Biochemist: Which surface does this minibinder cover on its target, a STAS domain-containing protein from Bacteroidota?

The target is: MSLRITSCNNYFKLKGIFNKESMNVFKSEFENIFDHFSSLTINIEDIESMDSFGVNALAGLHEQSVSKNRKLSIIGLGCKDLYDHFKSNSAA

The 91-residue starting design is: LSKNSPNTLFLKANPKRKGNIYEFEGLLYFQDKKTGKDEVAGVEVTYDLKTKKATVTVKDEAFKRLSKKDQKYFIKQLKELVREYVKHEQQ

Structure prediction before any mutation:
């Protein structure tokens, strides 16, 4: 039910509910992650629900990847709000 | 050392499967080096579980304006992502 994160090397899988209460778990795992990896893959297919806090957390990770010239891959981009966010981010 | 060419790859959840073929849809986020603008291209990837071959289609005019070297780089990254997905989700 609460957010759970498992990983193998640079492949991270997120499961459960990704909301405001998840922010400490997410931050603990992904703060400064691009200091340790030049590329990162996040699978969110098993996220049951996500609110605006979850969307903003992933968008923040994307912004870090751009800023630090790192690679970010997200598998499971099926949430309309997340998809629309990333698609509109290049509009200016 | 902030050098250019950031890219982010997005694959849509629940790729279609037709026998041994996975069909992925996604987005490639890349910077057009000529304009300095960020671009988002729609992508399609098919992956054959038997042969382990991937085929990538990028439907975007800005992508076609990239150098052949840059196009190959992004196609390689998409193939690697799909193989990574299959590796972790087939186990």
């Amino acid at each position: 039910m609460s957010l759970r994160i498992t990983s193998c090397n640079n492949y991270f899988k997120l499961k459960g509910i990704f909301n405001k209460e998840s922010m400490n778990v997410f931050k603990s795992e992904f703060e400064n992650i691009f200091d340790h990896f030049s590329s990162l893959t996040i699978n969110i297919e098993d996220i049951e629900s996500m609110d605006s806090f979850g969307v903003n957390a992933l968008a923040g990770l994307h912004e870090q990847s751009v800023s630090k010239n790192r690679k970010l891959s997200i598998i499971g981009l099926g949430c309309k709000d997340l998809y629309d966010h990333f698609k509109s981010n290049s509009a200016a | 050392l902030s050098k250019n060419s950031p890219n982010t790859l997005f694959l849509k959840a629940n790729p279609k499967r037709k026998g041994n073929i996975y069909e992925f849809e996604g987005l490639l986020y890349f910077q057009d080096k000529k304009t300095g603008k960020d671009e988002v291209a729609g992508v399609e990837v098919t992956y054959d579980l038997k042969t382990k071959k991937a085929t990538v289609t990028v439907k975007d005019e800005a992508f076609k304006r990239l150098s052949k070297k840059d196009q190959k780089y992004f196609i390689k990254q998409l193939k690697e992502l799909v193989r990574e997905y299959v590796k972790h989700e087939q186990q």

Structural biologist: It covers an exposed sheet edge and both flanks. The binder's first strand pairs with the target strand around L72 and I74. On one side, the binder's sheet meets target helix residues H62, Y83 and F86; on the other, its second helix lies over target K71, I75 and Y11. These structures and outcomes are all predictions, so binding measured in an experiment could differ. Each mutant is compared with the working design, the best so far, and replaces it only by ranking higher.

Biochemist: What happens with L9→F/Y85→R/H88→Y?

Structural biologist: Binder L9, in the first strand, makes backbone hydrogen bonds to target L72 and I74 and rests against S73. On the second helix, Y85 contacts target E45 and I75, and H88 meets target C8 and Y11. The mutant ranks lower, with no reliable placement on the target. Larger rings may fit poorly, but no single change can be blamed.

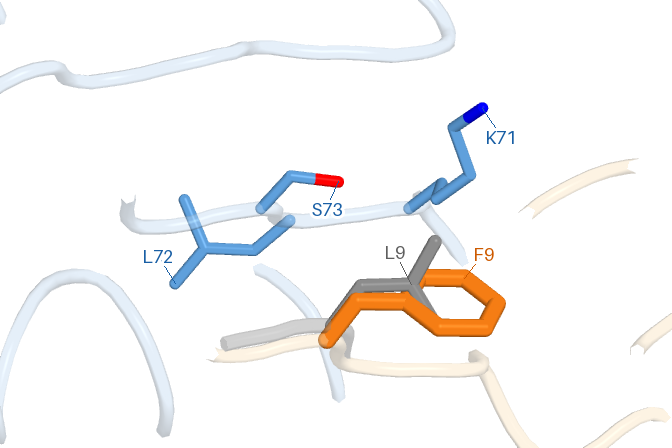
Binder L9→F beside target K71, L72 and S73, with the old side chain gray, the new one orange and target residues blue. Only one of the repeated predictions is pictured each time, with dashes for its possible hydrogen bonds; the text counts only contacts that most of the models share.

Biochemist: And L9→F/F10→H/Y85→F?

Structural biologist: Next to the strand-pairing L9, binder F10 sits against target I74, L77 and F86, while binder Y85 hydrogen-bonds to target E45. This combination ranks far lower, and its binding mode is uncertain. Losing the tyrosine hydroxyl, making position 10 more polar and enlarging position 9 could each contribute.

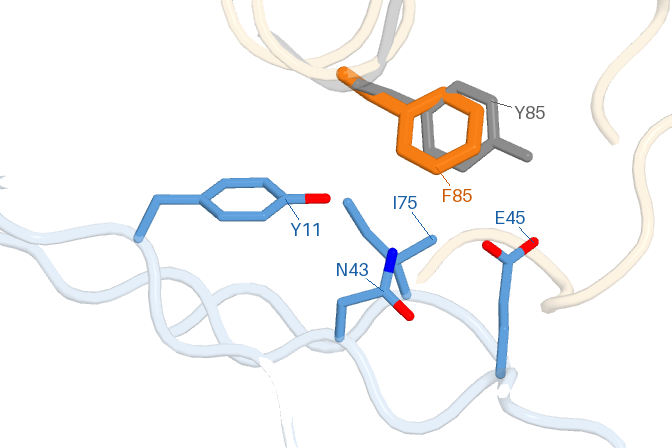
Y85→F laid onto the earlier design's pose, with target Y11, N43, E45 and I75.

Biochemist: What about F10→H alone?

Structural biologist: That replaces only the ring facing target I74, L77 and F86. It ranks far lower, and no convincing complex emerges. Histidine is aromatic too, but its polar nitrogens are probably costly to bury in that hydrophobic patch.

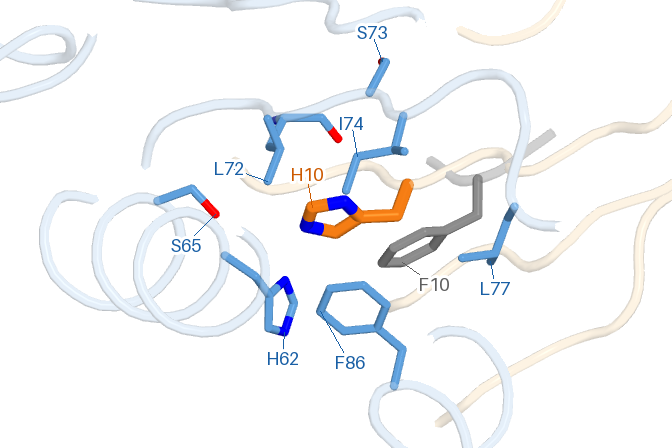
F10→H laid onto the earlier design's pose, among target residues including I74, L77 and F86.

Biochemist: How does N7→I/F74→Y/L81→A fare?

Structural biologist: Binder N7, in the first strand, touches target K71. On the second helix, F74 has no lasting target contact and L81 leans on target S73 and I75. The mutant ranks far higher and becomes the working design. I7 keeps the K71 contact and adds backbone hydrogen bonds to target R70 and L72. Y74 stays off the interface, A81 only grazes target K71 and S73, and binder L11 loses its backbone bond to target L77. Isoleucine favors strands and may extend the pairing, while alanine may ease crowding, but their effects aren't separated.

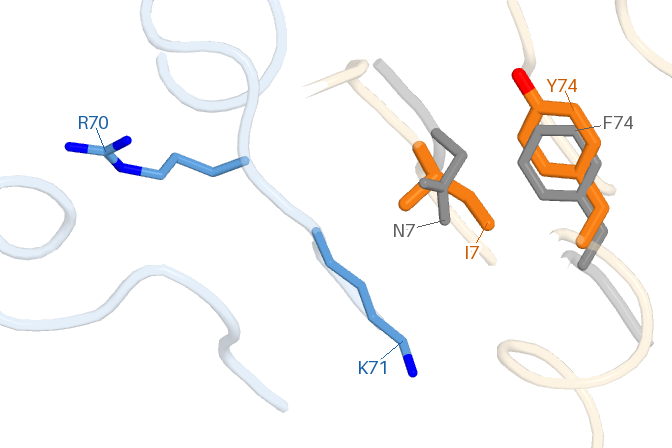
N7→I/F74→Y with target R70 and K71.

Biochemist: What does Y22→L do?

Structural biologist: Y22, in the binder's third strand, makes no consistent contact with the target. The leucine version ranks lower. It doesn't engage the target either; elsewhere, binder A13 gains target G76 and binder T8 loses target F86. The contacts don't clearly explain the drop.

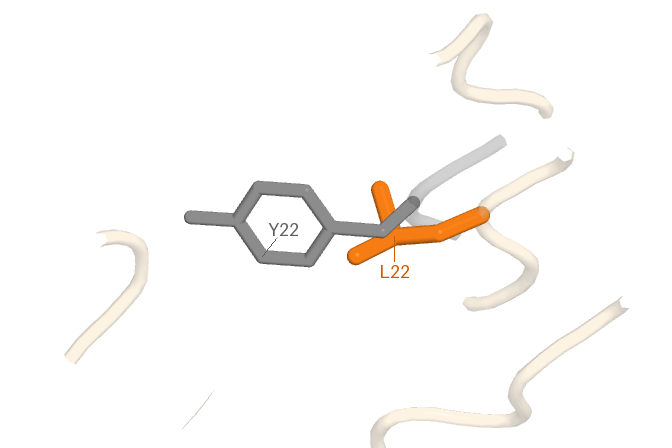
Y22→L, with no target residue near enough to draw.

Biochemist: And F10→L/Y29→L/K37→Y?

Structural biologist: Binder F10 now touches target I74, L82, Y83 and F86. Y29, in the third strand, meets target H62, V66 and F86, while K37, in the fourth, has no regular target partner. The result ranks far lower. L10 retains only L82 and F86, L29 only F86, and Y37 reaches target A91. The leucines probably cover less of this surface than the rings do.

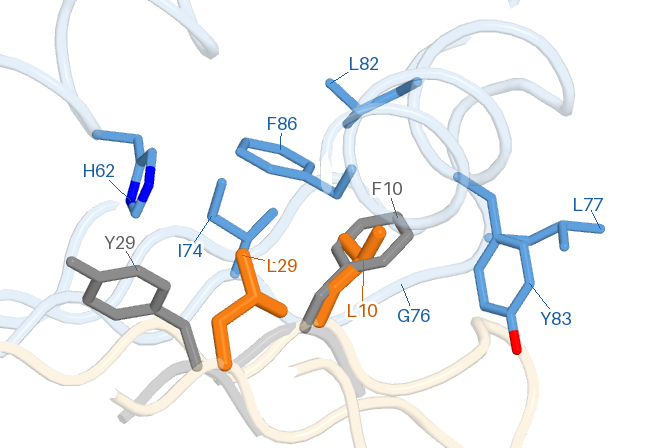
F10→L/Y29→L with target residues including H62, I74, L82, Y83 and F86.

Biochemist: What about A81→G?

Structural biologist: Binder A81 just brushes target K71 and S73 from the second helix. With glycine, the design ranks far lower. Only a faint K71 contact remains there, binder I7 loses its backbone bond to target R70, and binder P6 and T8 lose contacts with target N69 and H62. Glycine's flexibility may loosen the helix and unsettle the nearby strand.

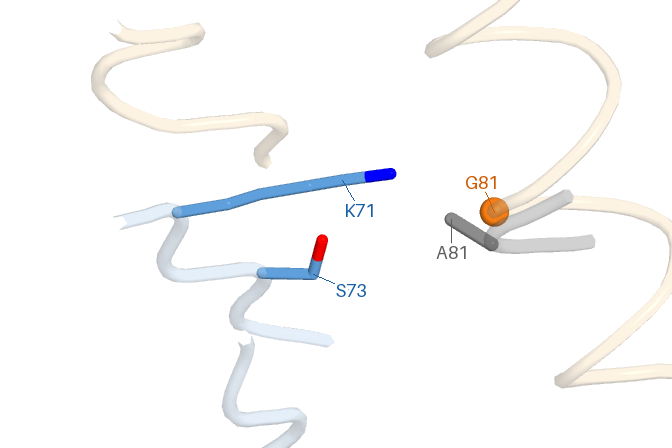
A81→G beside target K71 and S73.

Biochemist: How about L27→E?

Structural biologist: From the binder's third strand, L27 lies against target Y83, F86 and K87. Glutamate ranks far lower, leaving no dependable model of the complex. Burying a charge against those rings likely costs more than the nearby lysine can repay.

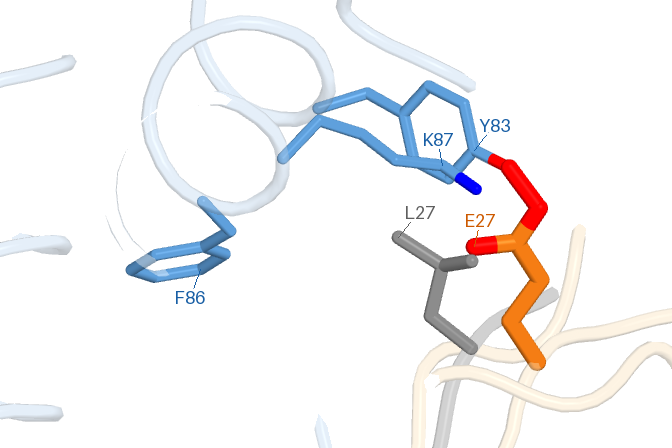
L27→E with target Y83, F86 and K87.

Biochemist: What happens with Q77→E?

Structural biologist: Q77, on the binder's second helix, touches target K71 and hydrogen-bonds to it. This mutant ranks higher and is carried forward. E77 forms a salt bridge with K71, and that pairing of opposite charges is the likely benefit. The binder also shifts: its I7 gains side contacts with target H62 and L72 but loses the backbone bond to R70, and its S5 replaces P6 against target N69.

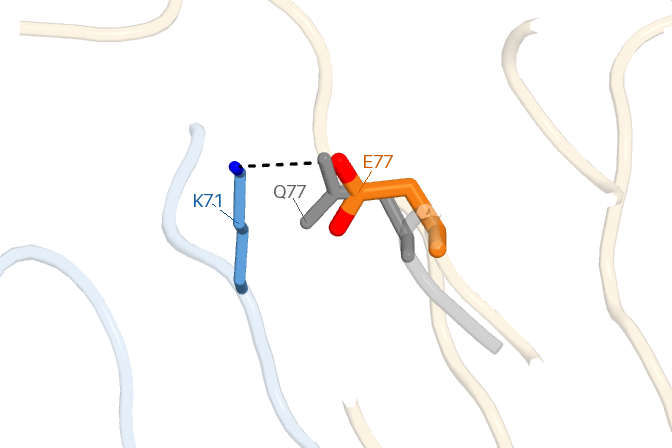
Q77→E beside target K71.

Biochemist: And A13→I?

Structural biologist: A13, in the loop after the binder's first strand, skims target G76 and L77. The change ranks lower. I13 reaches target E45 and I75, and the binder moves, recovering some strand hydrogen bonds while its S5 and I7 give up their new contacts. The larger side chain may force that movement, though this mixed exchange doesn't settle the cause.

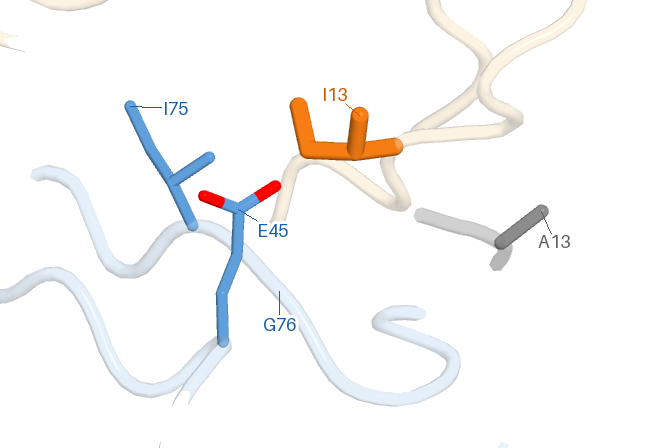
A13→I with target E45, I75 and G76, the old binder laid onto the new pose.

Biochemist: How does L9→I/N14→P/V43→I compare?

Structural biologist: In the working design's shifted pose, L9 touches target I74 and F86. Loop residue N14 meets target E45 and hydrogen-bonds to the backbone of target L77; V43, in the fourth strand, has no lasting target contact. The mutant ranks higher, so all three changes stay. The pose adjusts, with I9 bonding to the backbone of target L72 and I74 and resting on S73, and binder I7 regaining its bond to target R70. P14 hardly reaches E45, and I43 remains off the interface. A beta-branched residue at 9 may steady the strand pairing, though a stiffer loop or altered internal packing could also matter.

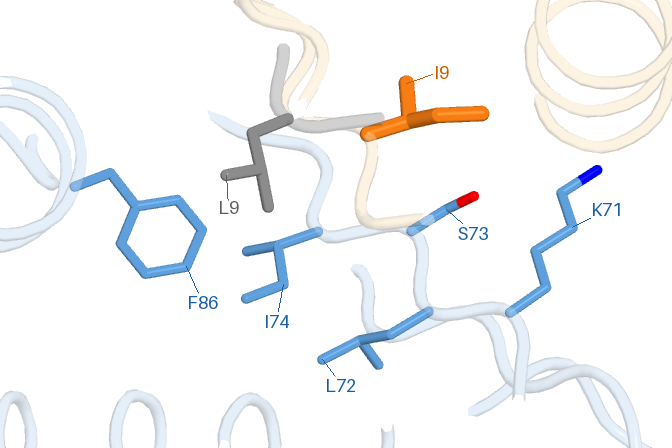
L9→I with target K71, L72, S73, I74 and F86.

Biochemist: What about I9→F/F10→N/P14→M?

Structural biologist: Binder I9 pairs with the target strand, F10 now contacts target I74, C79 and Y83, and P14 lightly meets target E45. This one ranks far lower. The binder adopts a different pose, with F9 against target T6 and backbone-bonded to S7, N10 grazing S7, and M14 without a stable partner. Altering two neighboring strand residues probably spoils the fit to the original edge.

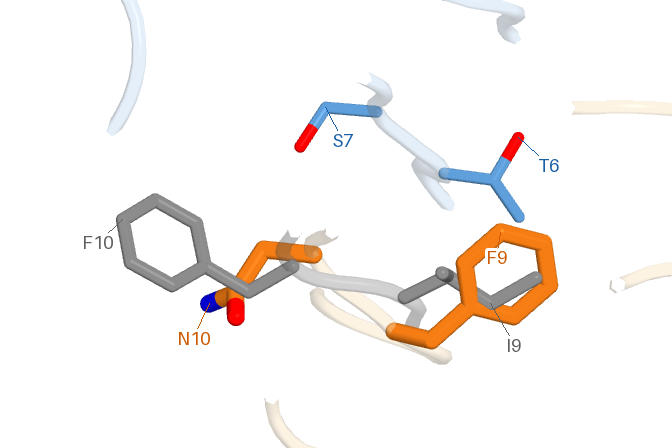
I9→F/F10→N with target T6 and S7, the old binder laid onto the new pose.

Biochemist: And I9→Y/A13→Y/E89→Y?

Structural biologist: Binder I9 lies over target S73, and A13 now touches target E45. E89, on the second helix, hydrogen-bonds to target Y11 and N43 and forms a salt bridge with K13, although it sits near the like-charged E45. The mutant ranks far lower and cannot be placed with confidence. Added bulk and the loss of the salt bridge are both plausible causes.

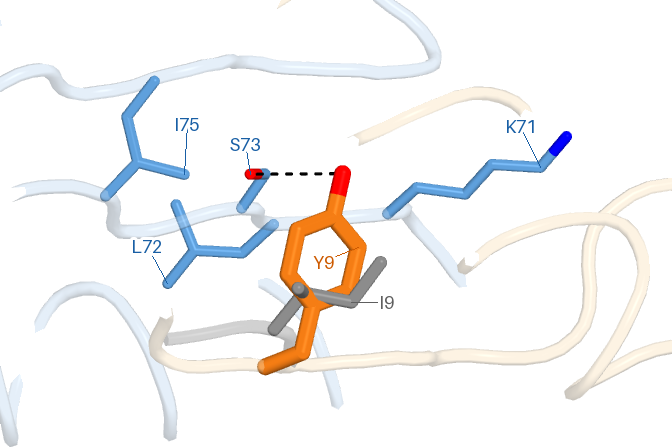
I9→Y with target K71, L72, S73 and I75.

Biochemist: What does E84→V do?

Structural biologist: E84, on the binder's second helix, has only a glancing contact with target Y11. The ranking is essentially unchanged, so E84 stays. Valine sits more fully against that ring, but its weaker preference for helices may offset any gain.

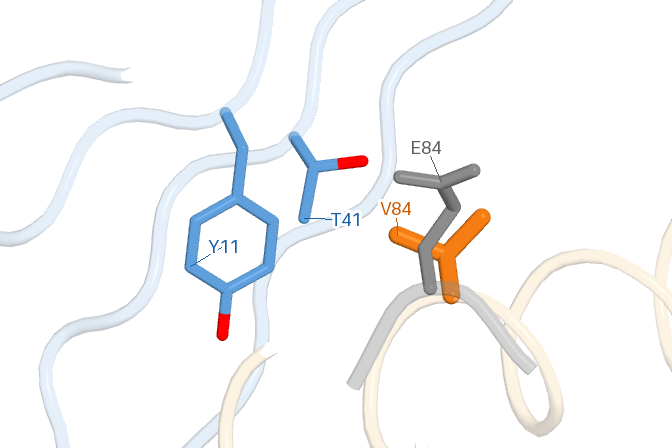
E84→V beside target Y11 and T41.

Biochemist: How about F10→N/D38→R/H88→R?

Structural biologist: Binder F10 occupies the patch at target I74, C79 and Y83. D38, in the fourth strand, brushes target S90, and H88 rests on target C8 and Y11. Together the changes rank far lower. N10 hydrogen-bonds to the I74 backbone but loses the ring's packing. R38 forms a salt bridge with target E63 and touches V66, while R88 keeps only Y11. The new polar contacts apparently can't make up for the lost packing, though the changes act together here.

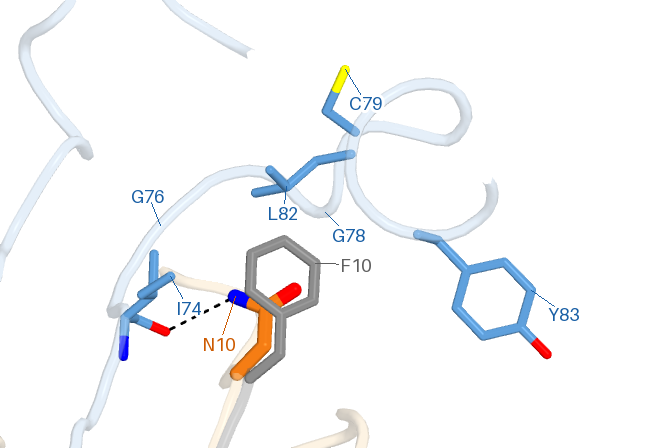
F10→N among target residues including I74, C79, L82 and Y83.

Biochemist: And I9→Y by itself?

Structural biologist: Binder I9 bonds to the backbone of target L72 and I74, with its side chain on S73. Tyrosine ranks far lower. It preserves those contacts and also reaches target K71, but binder E77 loses its packing and backbone hydrogen bond with that lysine. The large ring likely intrudes where the binder's helix meets K71.

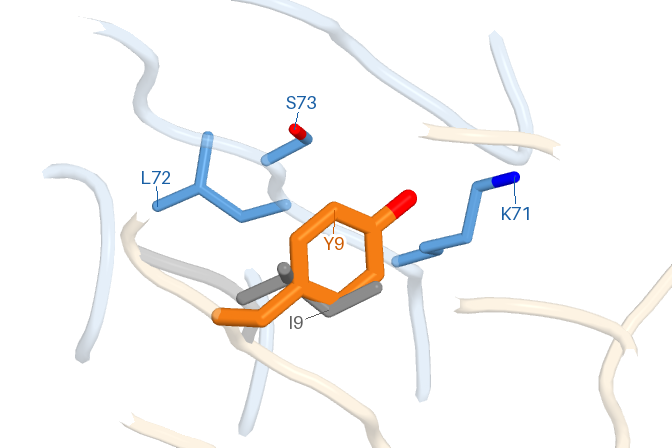
I9→Y beside target K71, L72 and S73.

Biochemist: What happens with K12→R?

Structural biologist: Binder loop residue K12 makes only light contact with target G76, L77 and Y83. The mutant ranks about level, and K12 is retained. Arginine lies more closely against L77, but keeping the same charge at the rim probably alters little.

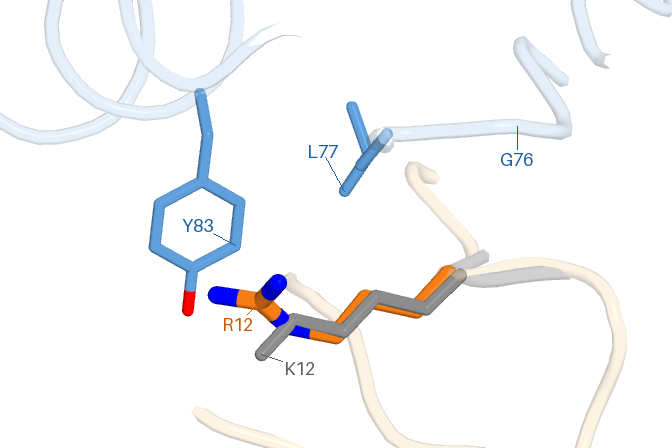
K12→R with target G76, L77 and Y83.

Biochemist: How does I7→T/F10→W/Y29→F fare?

Structural biologist: Binder I7 pairs with target R70 and L72 and touches K71. F10 meets target I74, C79 and Y83, and Y29 covers target H62 and V66. This mutant ranks far lower. T7 keeps the backbone bonds but loses K71. W10 contacts target I74, L82 and Y83 and hydrogen-bonds to the G76 backbone, F29 switches to target F86, and binder L11 no longer rests on target I75. Tryptophan may be too large here, but the losses at 7 and 29 could matter as much.

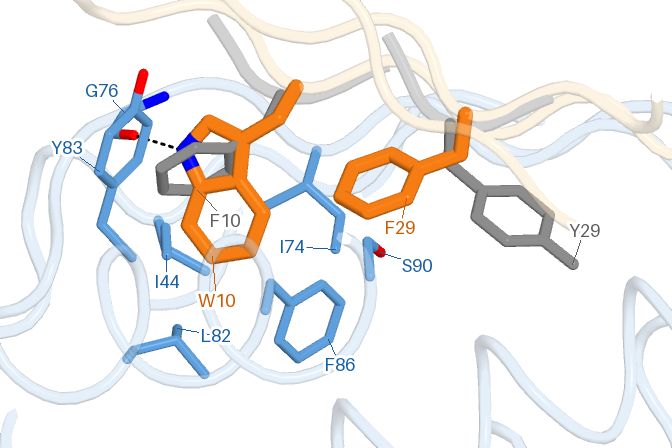
F10→W/Y29→F with target residues including I74, G76, L82, Y83 and F86.

Biochemist: Which design is best overall?

Structural biologist: The one carrying N7→I/L9→I/N14→P/V43→I/F74→Y/Q77→E/L81→A. It ranks far higher than the start, and its interface is confidently predicted.

Its sequence is: LSKNSPITIFLKAPPKRKGNIYEFEGLLYFQDKKTGKDEVAGIEVTYDLKTKKATVTVKDEAFKRLSKKDQKYYIKELKEAVREYVKHEQQ

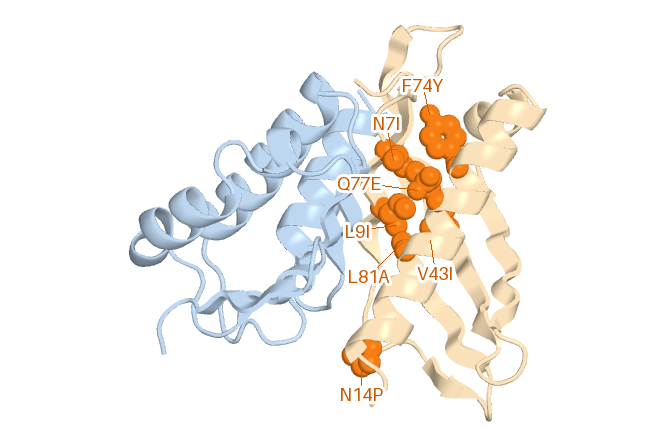
The whole final complex, with the target pale blue, the binder pale orange and side chains that differ from the start as orange spheres.

Biochemist: So what does this target want from a binder?

Structural biologist: The predictions favor a strand at binder positions 7 to 11 that pairs with the backbone of target R70, L72, I74 and G76. Isoleucine appears to suit 7 and 9, though each arrives with other changes. On one flank, the preferred arrangement is hydrophobic: binder F10 against target I74, C79 and Y83, binder L27 against Y83, and binder Y29 over target H62 and V66.

On the other flank, the predictions favor glutamate at binder 77 opposite target K71, and alanine over glycine at 81. The best design also keeps binder Y85 on target E45 and I75, H88 on target C8 and Y11, and E89 paired with target K13, though none of these is changed alone. Binder positions 12 and 84 tolerate the replacements tried.

For predicted binding, avoid aromatic bulk at binder 9, polar residues at 10, a negative charge at 27 and glycine at 81. Isoleucine at 13 and leucine at 22 are also disfavored, and no mutant that replaces F10 holds its rank.